# Nanobody replacements against a DUF2384 domain-containing protein

The nanobody covered a surface of helices and loops on a DUF2384 domain-containing protein from Alphaproteobacteria. This surface combined exposed acidic side chains with a leucine, a tyrosine and several glycines.

Target sequence: MQRADLVAAGGTYDLSEVRELFGAISRQAIDKKARDGSLLAVPGPGNSRRYPTLQFSDDGSLVQGLRQVRAALPTTDPWAVLNFLVNPDPRLGGRAPIALLHGGEVAIVVEAAKRMGEQGA

Starting nanobody (the binder): QVQLVESGGGLVRPGGSLRLSCAASGSISSFILMGWYRQAPGKQRELVARITRKDNPKYADSVKGRFTISRDNAKNAVYLQMNSLKPEDTAVYYCNALGSRDSAERYWGQGTQVTVSS

Predicted complex (target, then binder):
């Protein structure tokens, strides 16, 4: 799956849009969320950061559990993380990890992420 | 293309009230955020209030307790009730909307002037 397909499936927001979703918090607060893994950022044009829309719910809140999932994955590459999140997984009953995270099912997604590392070495 | 049209601005004395309206040409249920920005002469545009699709409001510290944002899906509109107005609230107020998913684009209205003066 190409990066353009991953972004098109979810789209992305820029920094100012994400700040509005959180209620006008500082750039430093957003950067902290990106550094600790709770907010996923991907590279954009001109060294910009883009934020996949899939991690936000219908009410604009950030999905829970992303930090734990990212800690379990065998990679830190943001595009590989996004690819894991968007693709249906047989270990998850054919559901996409991101959909399960929005449903609060963090533990089963973390387990699926760990098993990728065990097989993909 | 989405169009946003503001109304309800005007001249008001300090302590007074105004209600701004923002009518959208499309369904507002399709936006993840709608909100209001303002820009005073010589200043940068600043967020005043925004509301999510599920009616979760957030406000700038300078307007908390005085301003209330709301939305009405049936009228395809977002409102800003501004109470206890102060001279520092004088600005052009802009309606704004942010799309979700494949339409993660930002839309702006033309602006409406609010002037708070004796």
């Amino acid at each position: 799956m190409q990066r353009a397909d991953l972004v098109a499936a979810g789209g992305t927001y820029d920094l100012s849009e994400v700040r509005e979703l959180f209620g006008a918090i500082s750039r430093q607060a957003i950067d902290k969320k990106a550094r600790d893994g709770s907010l996923l950022a991907v590279p954009g044009p001109g060294n910009s950061r883009r934020y996949p829309t899939l991690q936000f719910s219908d009410d604009g809140s950030l999905v829970q559990g992303l930090r734990q999932v990212r800690a379990a994955l065998p990679t830190t590459d943001p595009w590989a993380v996004l690819n894991f999140l968007v693709n249906p997984d047989p270990r998850l009953g054919g559901r996409a990890p991101i959909a399960l995270l929005h449903g609060g099912e963090v533990a089963i997604v973390v387990e699926a992420a760990k098993r990728m590392g065990e097989q993909g070495a | 293309q989405v169009q946003l049209v503001e109304s309800g601005g005007g001249l008001v004395r300090p302590g007074g009230s105004l209600r701004l309206s923002c009518a959208a040409s499309g369904s507002i249920s399709s936006f993840i955020l709608m909100g209001w920005y303002r820009q005073a002469p010589g200043k940068q545009r600043e967020l005043v209030a925004r509301i999510t699709r599920k009616d979760n409001p957030k406000y700038a510290d300078s307007v908390k307790g005085r301003f209330t944002i709301s939305r009405d899906n049936a009228k395809n509109a977002v409102y800003l009730q501004m109470n206890s107005l102060k001279p520092e609230d004088t600005a052009v107020y802009y309606c704004n909307a942010l799309g979700s998913r494949d339409s993660a684009e930002r839309y702006w209205g033309q602006g409406t002037q609010v002037t708070v003066s004796s």

All structures and binding outcomes here were computed, and none was tested experimentally. Numbering runs sequentially along each chain and follows no antibody scheme. Each mutant was made from, and compared with, the best design at that point, called the parent.

## 1. E105R

The E105R variant was predicted to bind about as well as the parent. Neither glutamate nor arginine at this CDR3 position made a lasting contact with the target, which probably explains why reversing the charge mattered so little. E105 was kept.

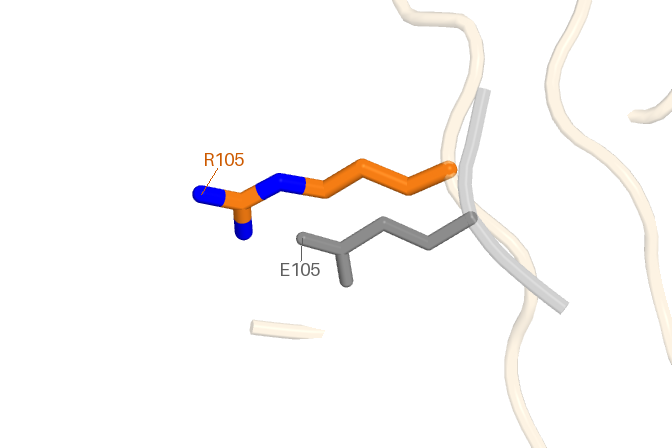
E105R, with no target residue near enough to draw; close-ups show the old side chain in gray, the new one in orange and target residues in blue. Here and below, any dashes link polar atoms that lie close in one sampled model; the description keeps to bonds found in a majority of the models.

## 2. L33F

The computed binding call for L33F was a loss. In CDR1, L33 had rested against the target's helical E20 and L21, whereas the mutant could not be placed reliably on the target. Phenylalanine is also hydrophobic, but its broad, rigid ring may have fitted this space poorly. L33 stayed.

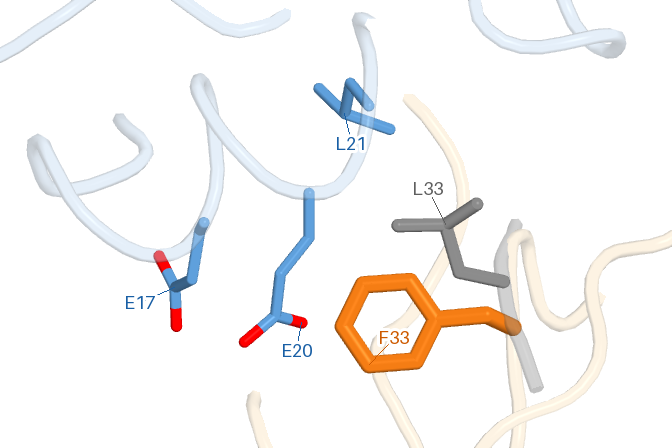
L33F beside target E17, E20 and L21.

## 3. R101K

R101K yielded a binder predicted to be roughly equivalent to the parent. R101 in CDR3 had only grazed target A9, G10, G11, Y13 and T53. Lysine kept the positive charge, lay against T53 and made a backbone hydrogen bond with it, but these contacts brought no clear benefit. Arginine was retained.

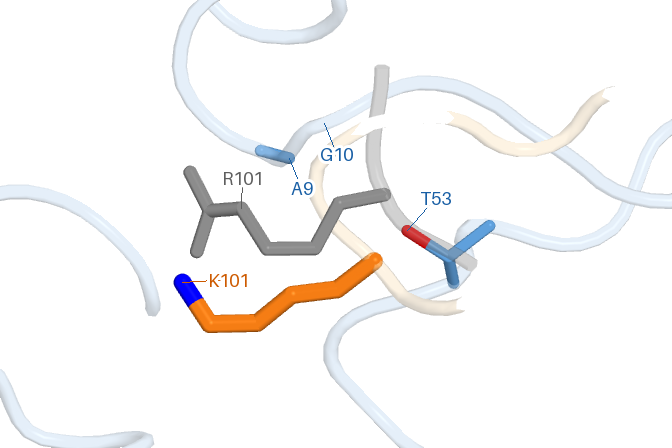
R101K near target A9, G10 and T53.

## 4. R106H

The R106H variant was a weaker predicted binder than the parent. R106 in CDR3 had formed a salt bridge with target E20. Histidine is shorter and mostly uncharged at neutral pH, so it was probably unable to maintain that pairing. The mutant's binding geometry was uncertain, and it was dropped.

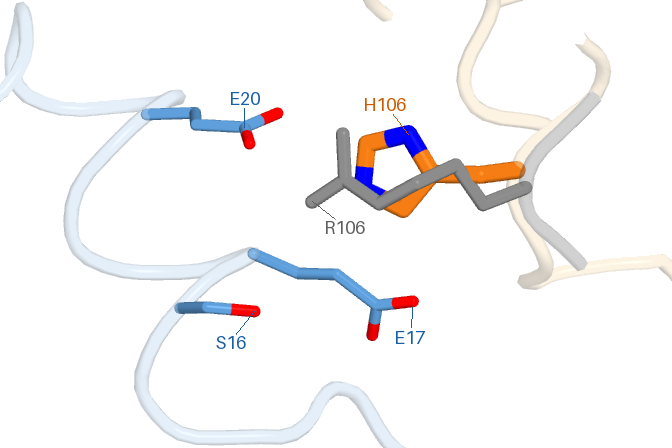
R106H with target S16, E17 and E20.

## 5. G99S+D102V+R106K

For G99S+D102V+R106K, all in CDR3, the predicted result was a loss. G99 had only brushed target Y13 and D102 had brushed A9, while R106 supplied the salt bridge to E20. No dependable complex emerged. Lysine retains the charge but lacks arginine's reach and forked hydrogen-bonding group, and serine restricts a backbone more than glycine does. The replacements could not be judged separately, and all were discarded.

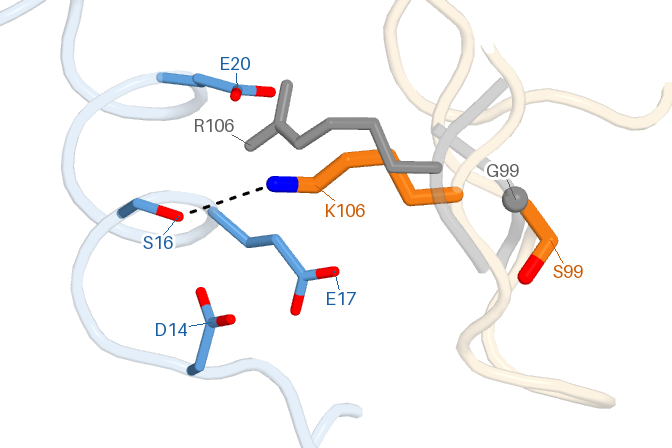
R106K and G99S, shown with target D14, S16, E17 and E20.

## 6. R106Y

R106Y, applied to the parent, gave a looser predicted binder. Tyrosine can donate a hydrogen bond but has no positive charge to pair with target E20, and the mutant's position on the target was unresolved. Together with R106H, this suggested that a polar ring was a poor substitute for the salt bridge. R106 remained.

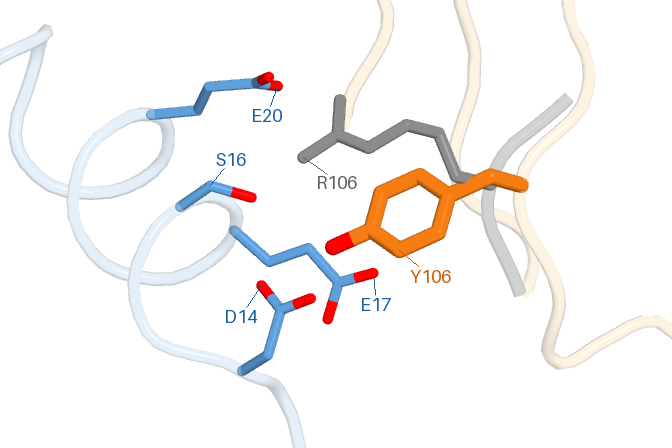
R106Y laid onto the earlier design's pose, near target D14, S16, E17 and E20.

## 7. I32H

The I32H variant was expected to bind more weakly than the parent. I32 in CDR1 had packed against target L21 and the loop residue G60, a setting suited to a nonpolar side chain. Histidine introduced a flat, polar ring, which may explain why no trustworthy arrangement was found. It was not carried forward.

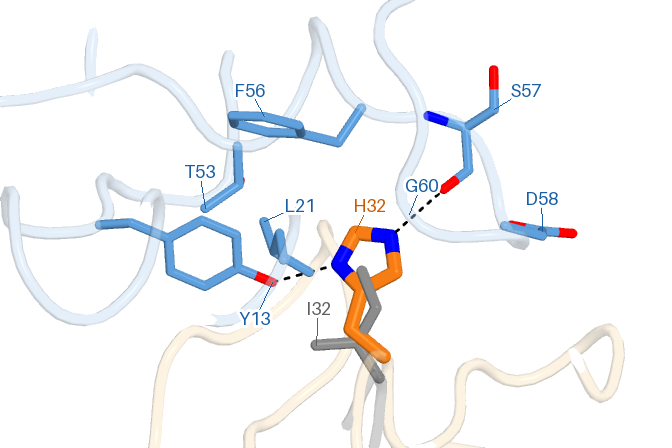
I32H among target Y13, L21, T53, F56, S57, D58 and G60.

## 8. R50Y+L98F+G99R

The computed call for R50Y+L98F+G99R was a large loss. R50 in CDR2 had hydrogen-bonded to the backbone of target E20 and L21. In CDR3, L98 had packed against Y13 and E17, and G99 lay at the edge of Y13. The mutant had no reliable docking position. Lost hydrogen bonds or added bulk near Y13 could each have been responsible, and the parent was kept.

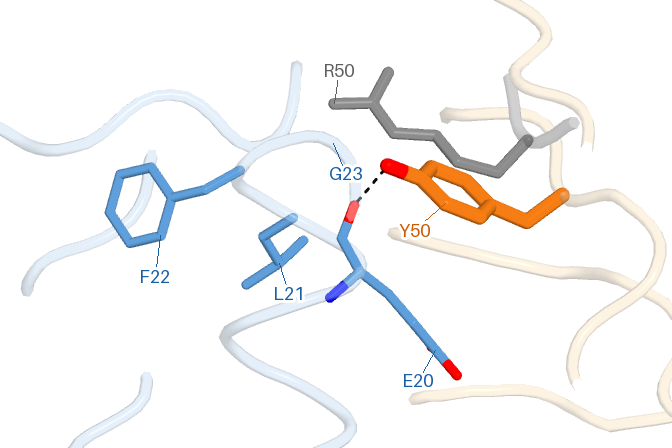
R50Y next to target E20, L21, F22 and G23.

## 9. I32V+K58I+D102F

I32V+K58I+D102F yielded a tighter predicted binder. The smaller V32 preserved the packing on target L21 and G60 and also met D58. In CDR2, I58 lay against target G23 as lysine had, while F102 in CDR3 only skimmed G10, where aspartate had skimmed A9. Elsewhere, binder R53 lost its salt bridge to target D58 and gained packing against D59.

A closer fit at position 32, or removal of an aspartate facing an acidic target, may have helped, but no replacement was tested alone. This mutant became the parent.

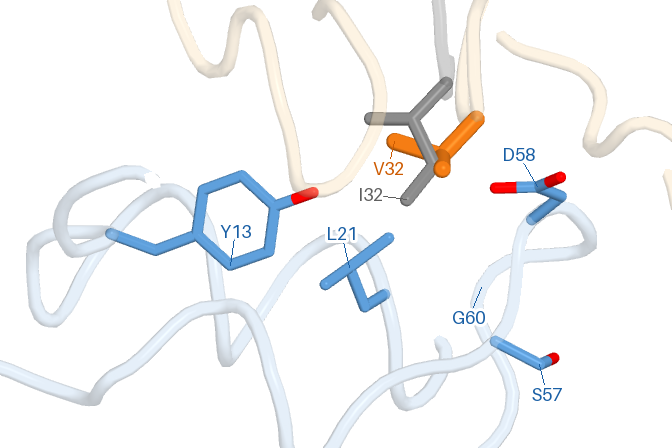
I32V with target Y13, L21, S57, D58 and G60.

## 10. L98Y

The L98Y variant was a much weaker predicted binder than the parent. Leucine had sat against target Y13 and E17, and with tyrosine the complex could not be modelled convincingly. The site probably lacked room for an aromatic ring, a reading also consistent with the earlier mutant containing L98F. Leucine was kept.

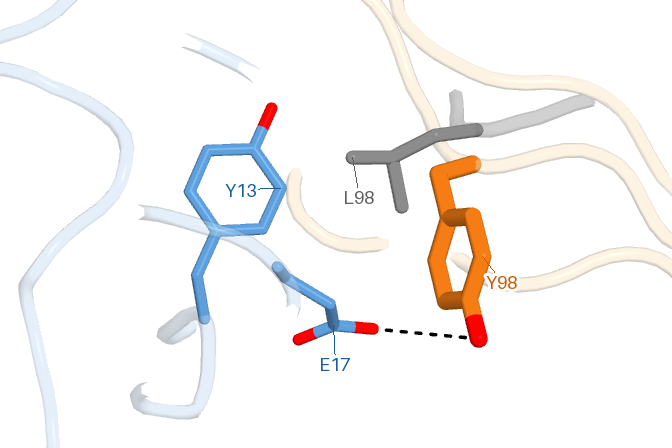
L98Y beside target Y13 and E17.

## 11. T52I

The predicted effect of T52I on binding was a gain. T52 in CDR2 had initially hydrogen-bonded to the backbone of target D59, but in this parent it made only glancing contact there. Isoleucine instead packed against target L21, plausibly a better use of the position because it brought nonpolar surfaces together.

Binder R50 exchanged its hydrogen bond to the E20 backbone for a salt bridge with that residue, and R53 gained packing on target D58. Binder V32 lost its packing on G60, and L33 its packing on L21. T52I was carried forward.

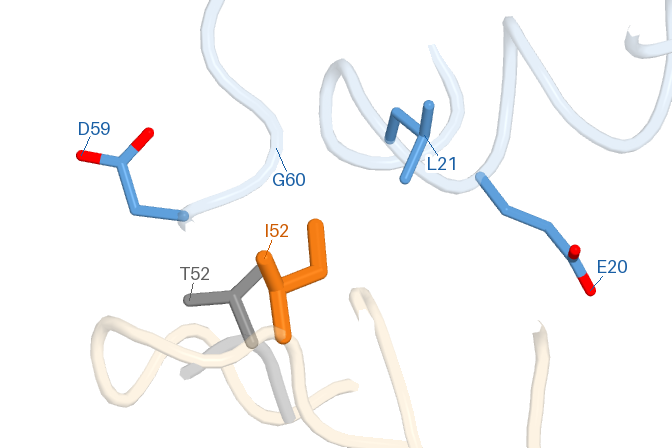
T52I near target E20, L21, D59 and G60.

## 12. S30D+I52T+R106K

S30D+I52T+R106K produced a far looser binder in the prediction, with no well-defined placement. S30 in CDR1 had been just within reach of target D58, so aspartate may have introduced repulsion. I52T removed the isoleucine that packed on L21, and R106K replaced an arginine that now bridged both E17 and E20. Any of these could have contributed, and none was kept.

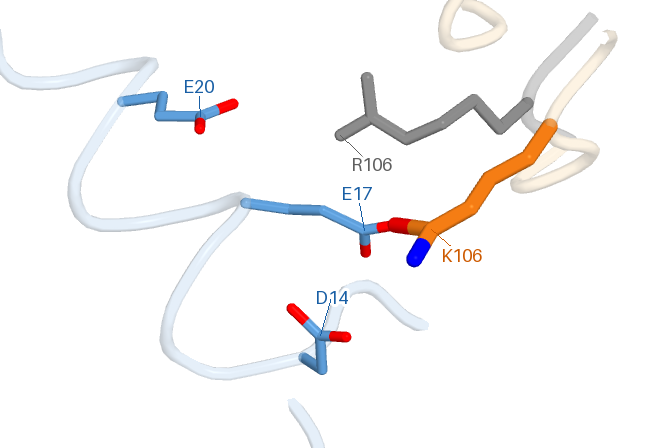
R106K facing target D14, E17 and E20.

## 13. S30R+V32L+R101I

The S30R+V32L+R101I variant was predicted to bind far more weakly than the parent. S30 had grazed target D58 and V32 had packed on L21. In this parent, R101 lay against T53 and L54 and made a backbone hydrogen bond with T53. The mutant's orientation was uncertain. Arginine near D58 might seem complementary, but any benefit could have been masked by the altered shapes at 32 and 101. The parent stood.

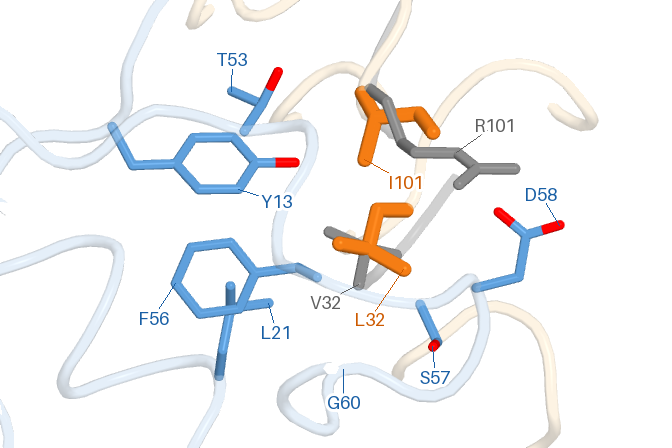
R101I and V32L among target Y13, L21, T53, F56, S57, D58 and G60.

## 14. V32Y+S100R+F102V

For V32Y+S100R+F102V, the computed outcome was a large loss, and no credible complex was obtained. V32 had packed on target L21, whereas S100 in CDR3 only brushed Y13 and D58, and F102 had no persistent contact. The much larger side chains at 32 and 100 may have crowded the interface, though their effects could not be separated here. The set was discarded.

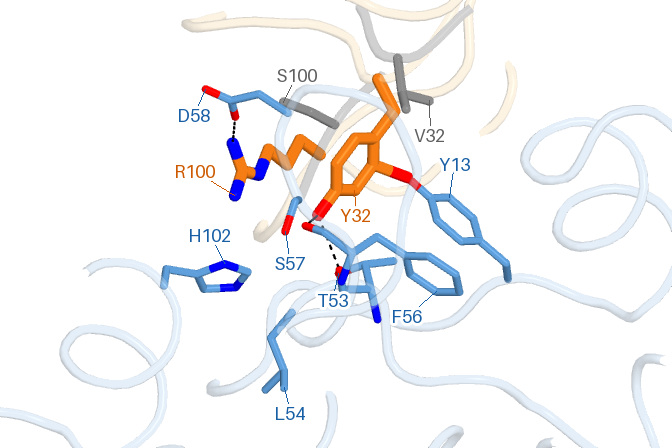
V32Y and S100R with target Y13, T53, L54, F56, S57, D58 and H102.

## 15. V32T

V32T gave a much looser predicted binder, which could not be positioned with any certainty. Threonine has nearly the shape of valine but carries a hydroxyl in place of a methyl. The result therefore suggested that the contact with target L21 depended on nonpolar character as well as size. V32 was retained.

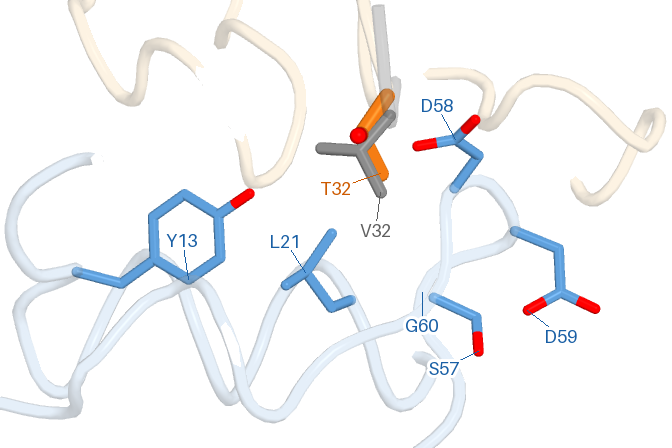
V32T near target Y13, L21, S57, D58, D59 and G60.

## 16. V32Y

The V32Y variant was modelled as a much weaker binder than the parent and lacked a dependable binding geometry. This replacement alone was thus enough for a loss as large in kind as that of mutant 14. Tyrosine was probably too bulky for valine's place against target L21, and it was not kept.

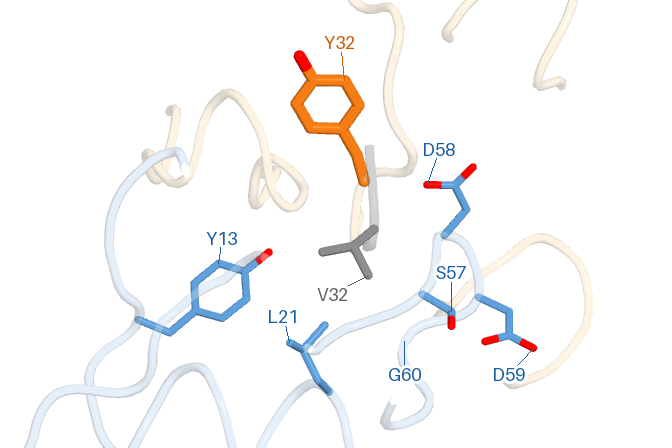
V32Y alongside target Y13, L21, S57, D58, D59 and G60.

## 17. R53G

The computed binding call for R53G was a large gain. R53 in CDR2 had packed against target D58 and D59 without its original salt bridge, and glycine kept only a faint contact with D59. The new contacts appeared elsewhere: binder V32 packed on D58 and G60, and binder R101 hydrogen-bonded to the backbone of target A8.

Removing the long side chain, or freeing the CDR2 backbone, may have let the nanobody settle more closely. Even next to acidic residues, this arginine seems to have been a hindrance. R53G was kept.

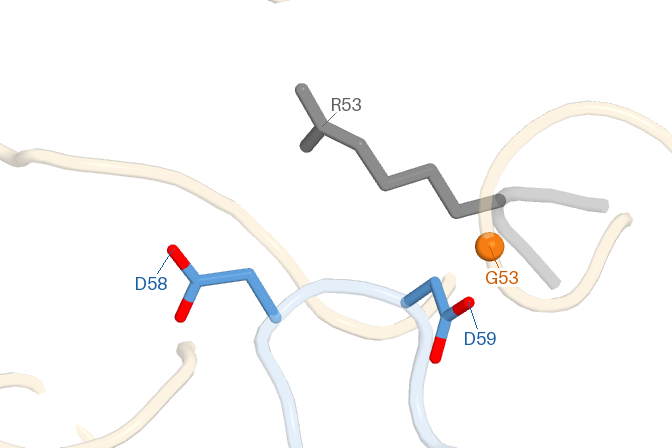
R53G beside target D58 and D59.

## The resulting design

The best design carried I32V+T52I+R53G+K58I+D102F. It was predicted to bind far better than the starting nanobody, and its interface was modelled with confidence.

Final sequence: QVQLVESGGGLVRPGGSLRLSCAASGSISSFVLMGWYRQAPGKQRELVARIIGKDNPIYADSVKGRFTISRDNAKNAVYLQMNSLKPEDTAVYYCNALGSRFSAERYWGQGTQVTVSS

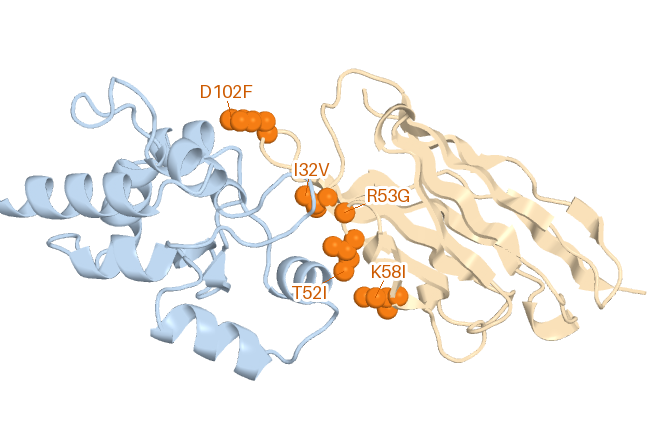
The whole final complex, with the target in pale blue, the binder in pale orange and side chains that differ from the start as orange spheres.

## What the predictions favor on this target

The predictions favored compact, nonpolar side chains around target L21: valine at binder position 32, which also met D58 and G60, and isoleucine at 52. Isoleucine was also workable at 32, while histidine, threonine and tyrosine were disfavored. Leucine suited position 33, against target E20, and position 98, against Y13 and E17. Aromatic replacements fared poorly at both.

Positive charge appeared most useful where it had a definite partner. Binder R50 and R106 both formed salt bridges with target E20, and every mutant replacing either was a predicted loss, although R50Y and R106K appeared only in combinations. At position 53, beside the target's acidic loop, glycine was strongly preferred to arginine.

CDR3 supplied further backbone and packing contacts. Binder R101 hydrogen-bonded to the backbone of target A8 and A9 and lay against A9, G10, T53 and L54; lysine had been tolerated there in the starting design. G99 made a backbone hydrogen bond with target Y13, and A104 packed against it. F102 packed on target G10 and bonded to it backbone to backbone, while I58 in CDR2 covered target G23, but neither replacement was assessed alone.

Overall, the predictions favored preserving the arginines at target E20 and a close nonpolar fit at L21, while avoiding aromatic bulk at binder positions 32, 33 and 98 and a polar group at 32.